User: The target is a TetR family transcriptional regulator from Actinomycetes.

Target sequence: MTETRRSGAETRERILAVAREHFARQGYDRTTIRAIASEAQIDPSMVMRYFGSKEELFTSAASIDLALPDLTAVPVDEVGRTMVTHFVRMWDSDGTLMALLRRAASDAGAAEQMRSMFAAQVARAVAPVCPDPSQVPRRAALAASQLLGIALSRYVLVLPPIVDMTPEEIVDWVAPTVQRYLTAPE

Starting minibinder: SSRSEEMRAELDSLIEELEEAVKKGDKEEAERVIQKLLKLFMEAPPDDFEIIMRILEALEEYHKASQ

Here is the predicted structure of the unmutated complex.
């Protein structure tokens, strides 16, 4: 028998994967624990046991590893392009960030998750390439605002000019702006 | 944990050092402390948001003070 890892970790990951898809597709309000449990082929009581509540499940499911590249491993004049390229690819592959973004306007938990993701992942990724360490919070926030704005316009508002651009066109237009935010002297 | 408590104590000390350097106008000392804060920021556990956010706040406060 090769099923030696029927662990809680495996079951938890299965629930999270289903939850991420449901939240991305239909948002927090239209997603139910029962529907998640049914697709994950487990009892709804087990979902509640692992996560405690729908809100905690959403926060855990929306806890995104951005998997940001090591910006110190590329030439400093390429960090803006590297970062934008990464985000464009990630947005196409994972709707949970968009679901979290939609919730953040009205949900303190989702807003806190966005701030925590920003602090823990974005600011730390850009800190080594900023010319002045004291500007890390501002520069990281400006870069994030640009990226979130494009994501909001393309995937939430569905603005025709932004939707009609290819990923490469988005990178070409946005990368110089993000590069400026991260590395330009004052 | 014990490591988090040590990091909080170190952060408290660095913030105090930074405030003193700013009061004295000692730019070289302030910049040295900023580098130590950045190092601590990169070492902090990714899920210890209190330490992370406190460091980011200290960096922003210094930037405002140095304008």
């Amino acid at each position: 028998m090769t099923e030696t890892r029927r662990s809680g970790a495996e079951t938890r990951e299965r629930i999270l994967a289903v939850a991420r898809e449901h939240f991305a597709r239909q948002g927090y309000d239209r997603t139910t624990i029962r529907a998640i449990a049914s697709e994950a082929q487990i009892d709804p009581s087990m979902v509640m046991r692992y996560f405690g509540s729908k809100e905690e499940l959403f926060t855990s499911a929306a806890s995104i590893d951005l998997a940001l590249p090591d910006l110190t491993a590329v030439p400093v004049d390429e960090v803006g392009r590297t970062m934008v390229t990464h985000f464009v690819r990630m947005w196409d592959s994972d709707g949970t960030l968009m679901a979290l973004l939609r919730r953040a306007a009205s949900d303190a938990g989702a807003a806190e998750q966005m701030r925590s993701m920003f602090a823990a992942q974005v600011a730390r990724a850009v800190a080594p390439v900023c010319p002045d360490p004291s500007q890390v919070p501002r520069r990281a926030a400006l870069a994030a605002s640009q990226l979130l704005g494009i994501a909001l316009s393309r995937y939430v508002l569905v603005l025709p000019p932004i939707v009609d651009m290819t990923p490469e066109e988005i990178v070409d237009w946005v990368a110089p702006t993000v590069q400026r935010y991260l590395t330009a002297p004052e | 944990s014990s490591r988090s408590e040590e990091m909080r104590a170190e952060l408290d000390s660095l913030i105090e050092e930074l405030e003193e350097a700013v009061k004295k106008g000692d730019k070289e000392e302030a910049e040295r402390v900023i580098q130590k804060l950045l190092k601590l920021f990169m070492e902090a556990p990714p899920d210890d948001f209190e330490i992370i956010m406190r460091i980011l706040e200290a960096l922003e406060e210094y930037h405002k003070a140095s304008q």

Advisor: All structures and binding effects here are computed predictions, not experimental findings.

User: In the first round, does binding go down after the binder changes Q35M, L59T and H63L?

Advisor: Yes, predicted binding drops sharply, and no reliable pose remains. In the starting design, our template, L59 rests on target S134 and P137, H63 meets target S134, Q135 and R138, and Q35 only grazes target P133. Shortening L59 and removing the polar H63 ring may loosen this patch, but their effects cannot be separated.

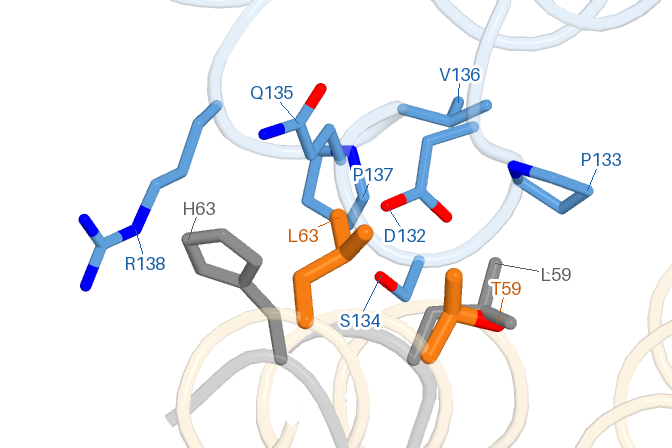
H63L and L59T are overlaid on the earlier pose near target S134, P137 and R138, with old side chains gray, new ones orange and target residues blue. These views use one predicted model apiece and draw its polar contacts as dashes; the text counts only contacts that most of the models share.

User: Summarise the binding consequence of F41L, F49D and L56I.

Advisor: Greatly reduced binding is predicted, with no dependable placement. The template's F41 lies against target A123 and R124, F49 against target S116 and A120, and L56 against target A119, A123 and P137. This alanine-rich surface suits nonpolar partners, so losing rings and adding a charge plausibly spoils the fit.

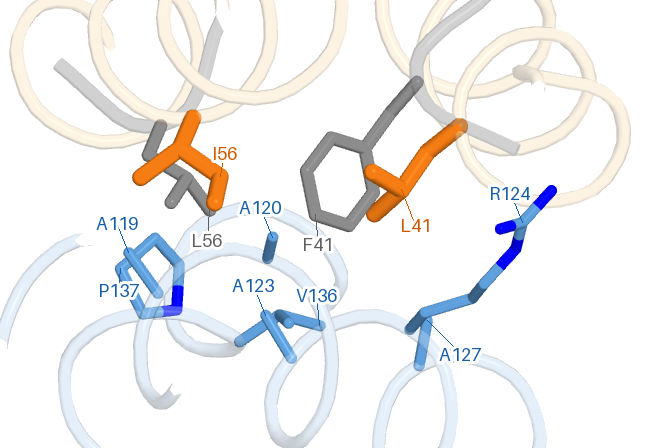
L56I and F41L are shown with target A119, A123, R124 and P137.

User: Do M42Y and F49H disrupt association with the target?

Advisor: Yes, modelled association is severely disrupted, and the pose becomes uncertain. Flexible M42, in the binder's second helix, fits against target R124 and P128, where a rigid tyrosine may not settle. Histidine also offers target S116 and A120 a more polar ring than F49 does.

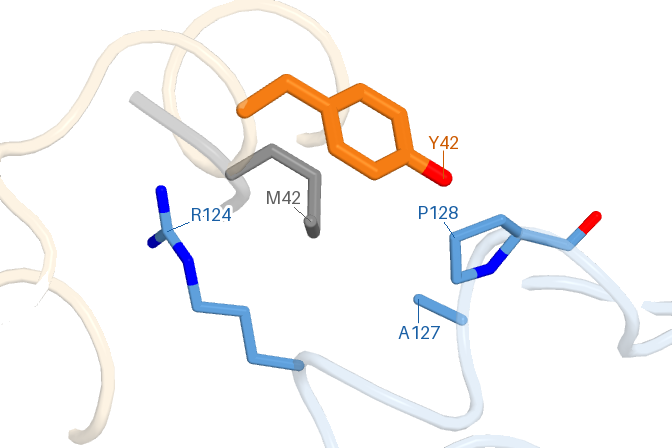
M42Y is shown with target R124, A127 and P128.

User: Is the combination of A44Q, P46W and F49V a gain or a loss for binding?

Advisor: A predicted loss, without a trustworthy pose. In the binder's loop, A44 makes a backbone hydrogen bond to target R124, while P46 brushes target A120 and R124. Bulkier residues could reshape that loop, and valine may fall short of the surface F49 covers.

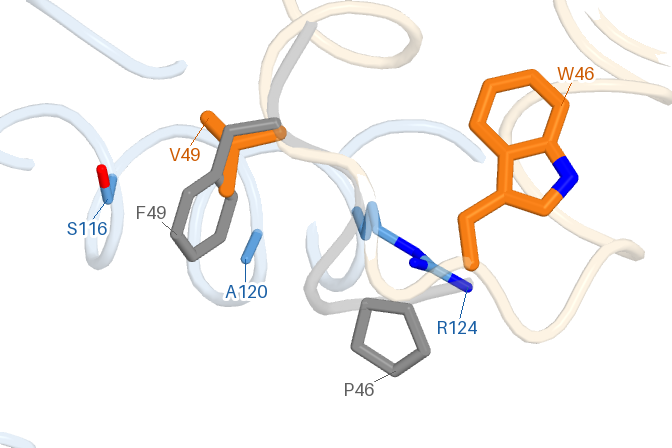
F49V and P46W are overlaid on the earlier pose near target S116, A120 and R124.

User: Does M42W do anything to binding at all?

Advisor: Yes, it greatly weakens predicted binding, leaving no clear placement. As a lone change, it shows that binder position 42 is sensitive. The space beside target R124 and P128 seems to suit a slender, flexible chain better than a broad ring.

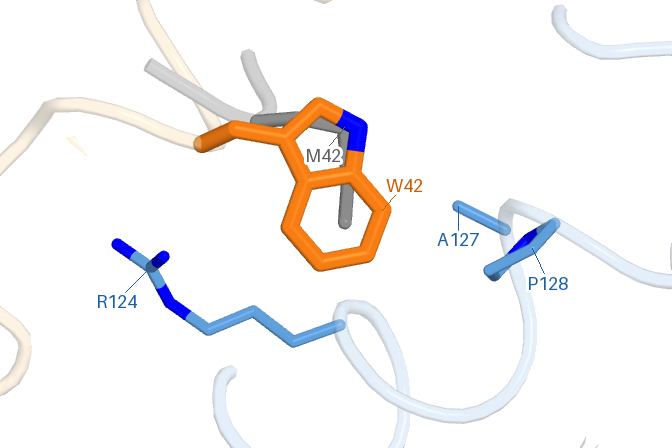
M42W is shown beside target R124, A127 and P128.

User: Does binding go down after F41R?

Advisor: Yes, computed binding falls steeply, and the binder has no convincing pose. F41 offers a nonpolar face to target A123 and R124. Arginine removes that face and brings a positive charge near the target's own arginine, either of which could be costly.

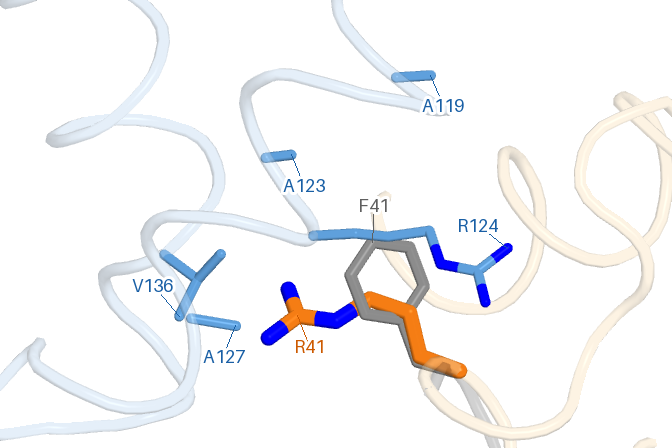
F41R is overlaid on the earlier pose near target A123, R124 and A127.

User: Summarise what F41K, L59I and E60Q do to binding.

Advisor: Much weaker binding is expected, with no reliable pose. Lysine again puts positive charge near target R124, isoleucine alters the shape facing target S134 and P137, and glutamine cannot keep E60's salt bridge to target R138. The previous round makes F41K a suspect, though it is not isolated here.

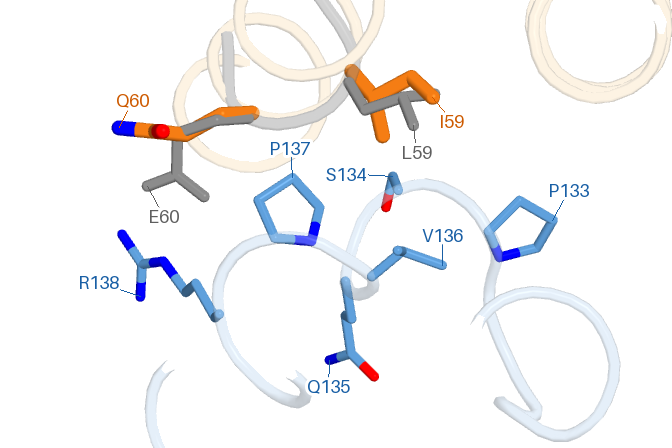
E60Q and L59I are overlaid on the earlier pose near target S134, P137 and R138.

User: Is F41Q with K64D a gain or a loss?

Advisor: A large predicted loss, and the placement is unresolved. Binder K64 only skims target R138, so losing the F41 ring from target A123 and R124 seems the likelier cause. Glutamine is neutral, which suggests that the trouble at this position goes beyond charge repulsion.

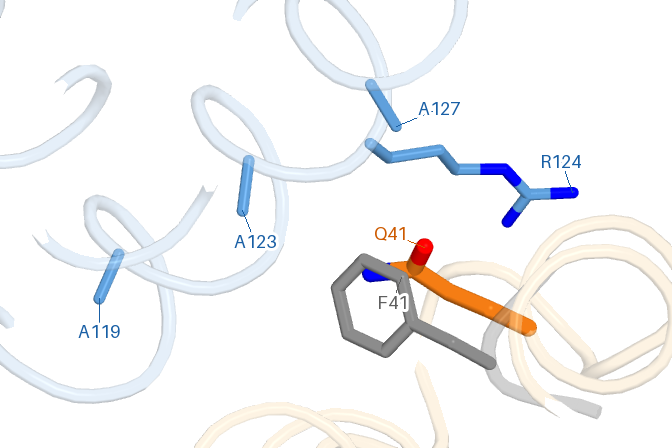
F41Q is shown with target A123, R124 and A127.

User: Does I52L do anything to binding?

Advisor: Yes, it strengthens predicted binding, and this variant becomes the template. Position 52, in the binder's third helix, sits against target A119 and A120 both before and after, so the contacts alone do not explain the gain. Leucine branches farther from the backbone and generally favors helices, which may help it settle over these small alanines.

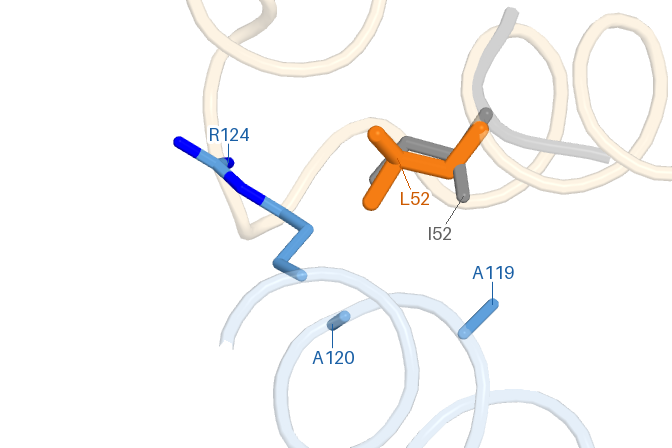
I52L is shown with target A119, A120 and R124.

User: Do A44R, L56F and Y62L disrupt association?

Advisor: Yes, predicted association suffers badly, with no credible pose. Phenylalanine may crowd the place L56 occupies among target A119, A123 and P137. Meanwhile, arginine adds positive charge near target R124, and leucine replaces the Y62 ring that leans on target S134. Any of these could contribute.

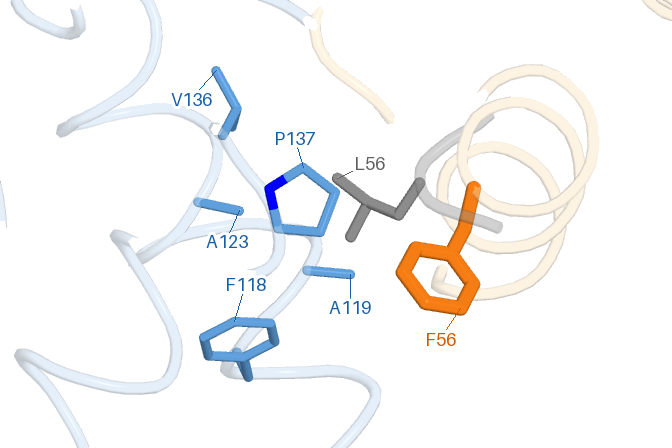
L56F is overlaid on the earlier pose near target A119, A123 and P137.

User: After L52A, does binding go down?

Advisor: Yes, modelled binding goes down. Leucine covers target A119 and A120, whereas alanine scarcely reaches A120. Because those target side chains are so short, the binder probably has to supply the bulk that closes the gap.

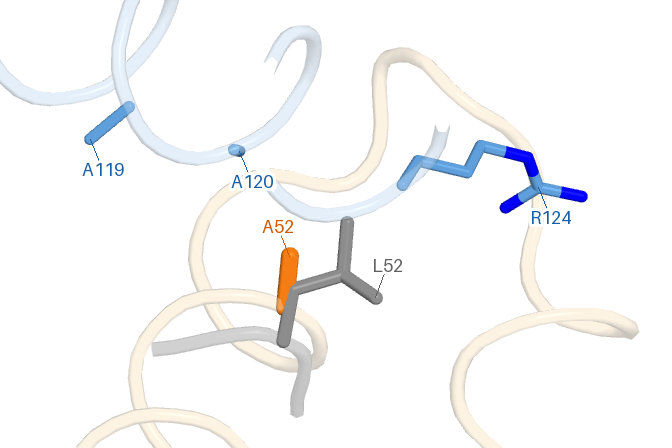
L52A is shown beside target A119, A120 and R124.

User: Summarise the consequence of P46E with F49I.

Advisor: Enhanced binding is predicted, and both changes join the template. Binder E46 touches target A120 and R124 only lightly, as proline does, and I49 keeps the contact with target S116 that F49 has in the outgoing template. Elsewhere, binder H63 stops packing against target R138. These contacts offer no clear explanation, though glutamate may benefit from the positive charge of target R124.

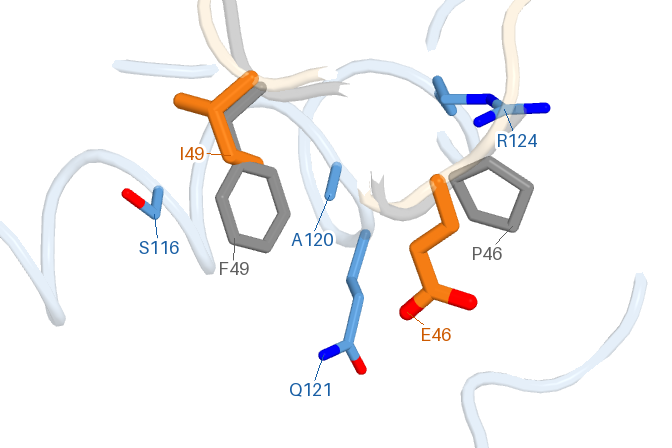
F49I and P46E are shown with target S116, A120 and R124.

User: Do L52I and Y62E disrupt association?

Advisor: Yes, computed association is strongly disrupted. I52 still meets target A119 and A120 and adds R124, to which binder F41 gains a backbone hydrogen bond. E62, however, hardly reaches target S134, where tyrosine rests. Undoing the favorable I52L change probably costs something, and losing the ring may add to it.

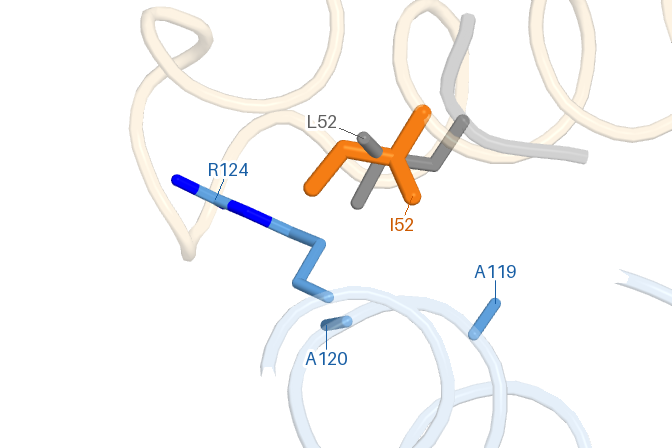
L52I is shown with target A119, A120 and R124.

User: Is L59M a gain or a loss?

Advisor: Seemingly neither: predicted binding is about level, so the template keeps L59. Methionine covers the same target residues, S134 and P137, suggesting that a similarly sized nonpolar chain can do the job. Nearby, binder I34 gains contact with target S134, and binder H63 trades a hydrogen bond to target R138 for packing against it.

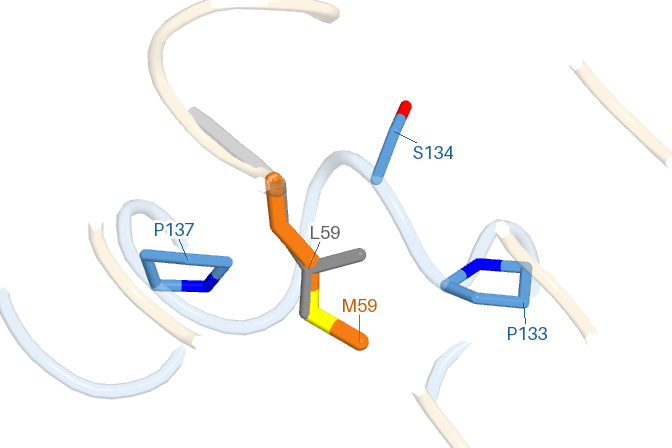
L59M is shown with target P133, S134 and P137.

User: Do A44P and I49Q do anything to binding?

Advisor: Yes, they weaken predicted binding. Q49 still lies against target S116, but P44 loses alanine's backbone hydrogen bond to target R124. That arginine also loses its bond to the backbone of binder M42 and engages those of F41 and E43, while binder L56 picks up target F118. The rearranged bonding or the more polar residue at 49 could be responsible.

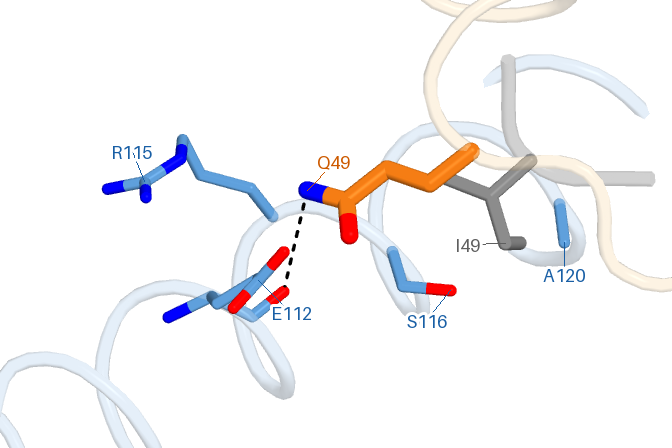
I49Q is shown with target R115, S116 and A120.

User: Does binding go down after D47S, I55V and E60D?

Advisor: No, predicted binding goes up instead, and all three enter the template. Binder positions 47, in the loop, and 55, in the third helix, have no lasting target contact before or after. The shorter D60 stays against target P137 but gives up the salt bridge to target R138, and binder H63 loses its hydrogen bond to that arginine. Binder E46 now settles onto target A120. A subtle shift in seating might outweigh the lost bonds, but no single change can take the credit.

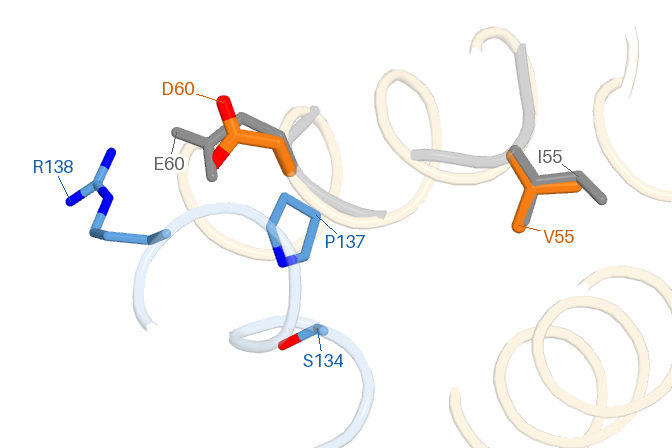
E60D and I55V are shown with target S134, P137 and R138.

User: Summarise the binding consequence of L38V, F41W and A44G.

Advisor: Greatly reduced binding is predicted, with no dependable pose. Valine may not reach target P133 as L38 does, tryptophan may be too large beside target A123 and R124, and glycine may loosen the loop that bonds to R124. Keeping an aromatic residue at 41 is not enough in this combination.

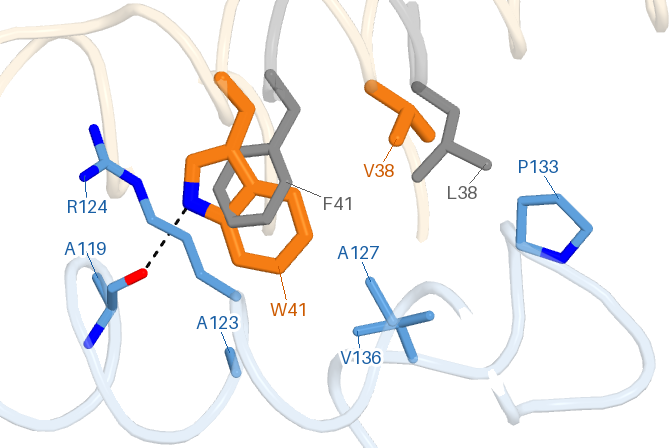
F41W and L38V are shown with target A123, R124 and P133.

User: Which design comes out best overall?

Advisor: The template from round sixteen, which carries P46E, D47S, F49I, I52L, I55V and E60D. Its predicted binding is far better than the starting design's, and its interface is modelled with confidence.

Final sequence: SSRSEEMRAELDSLIEELEEAVKKGDKEEAERVIQKLLKLFMEAPESDIEILMRVLEALDEYHKASQ

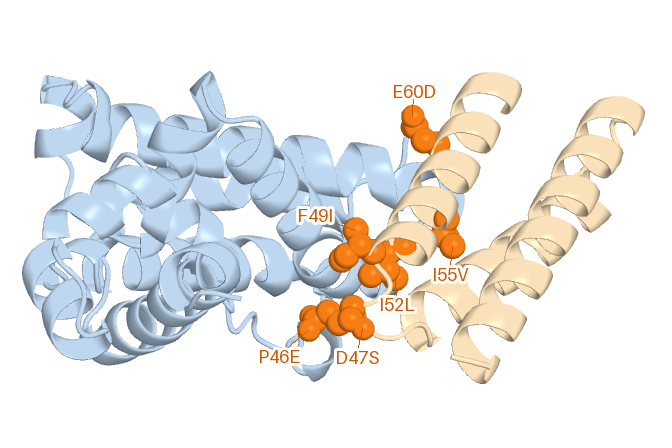
The whole final complex shows the target in pale blue and the binder in pale orange, with side chains that differ from the start as orange spheres.

User: What does this target want from a binder?

Advisor: The predictions favor well-fitted nonpolar side chains over target A119, A120, A123, R124, P128 and P137. On the binder, that means phenylalanine at 41, flexible methionine at 42 and leucine at 52, each supported by a lone change, with leucine or methionine at 59. Combined changes give less direct support for L38 against target P133, I49 against target S116, L56 amid the alanine patch, and Y62 and H63 against target S134.

The favored design also holds target R124 through the backbones of binder M42 and A44, while a salt bridge to target R138 appears dispensable. The predictions argue against charged or polar residues at binder position 41, large rings at 42 and trimming 52 to alanine, and more tentatively against replacing A44 or L56.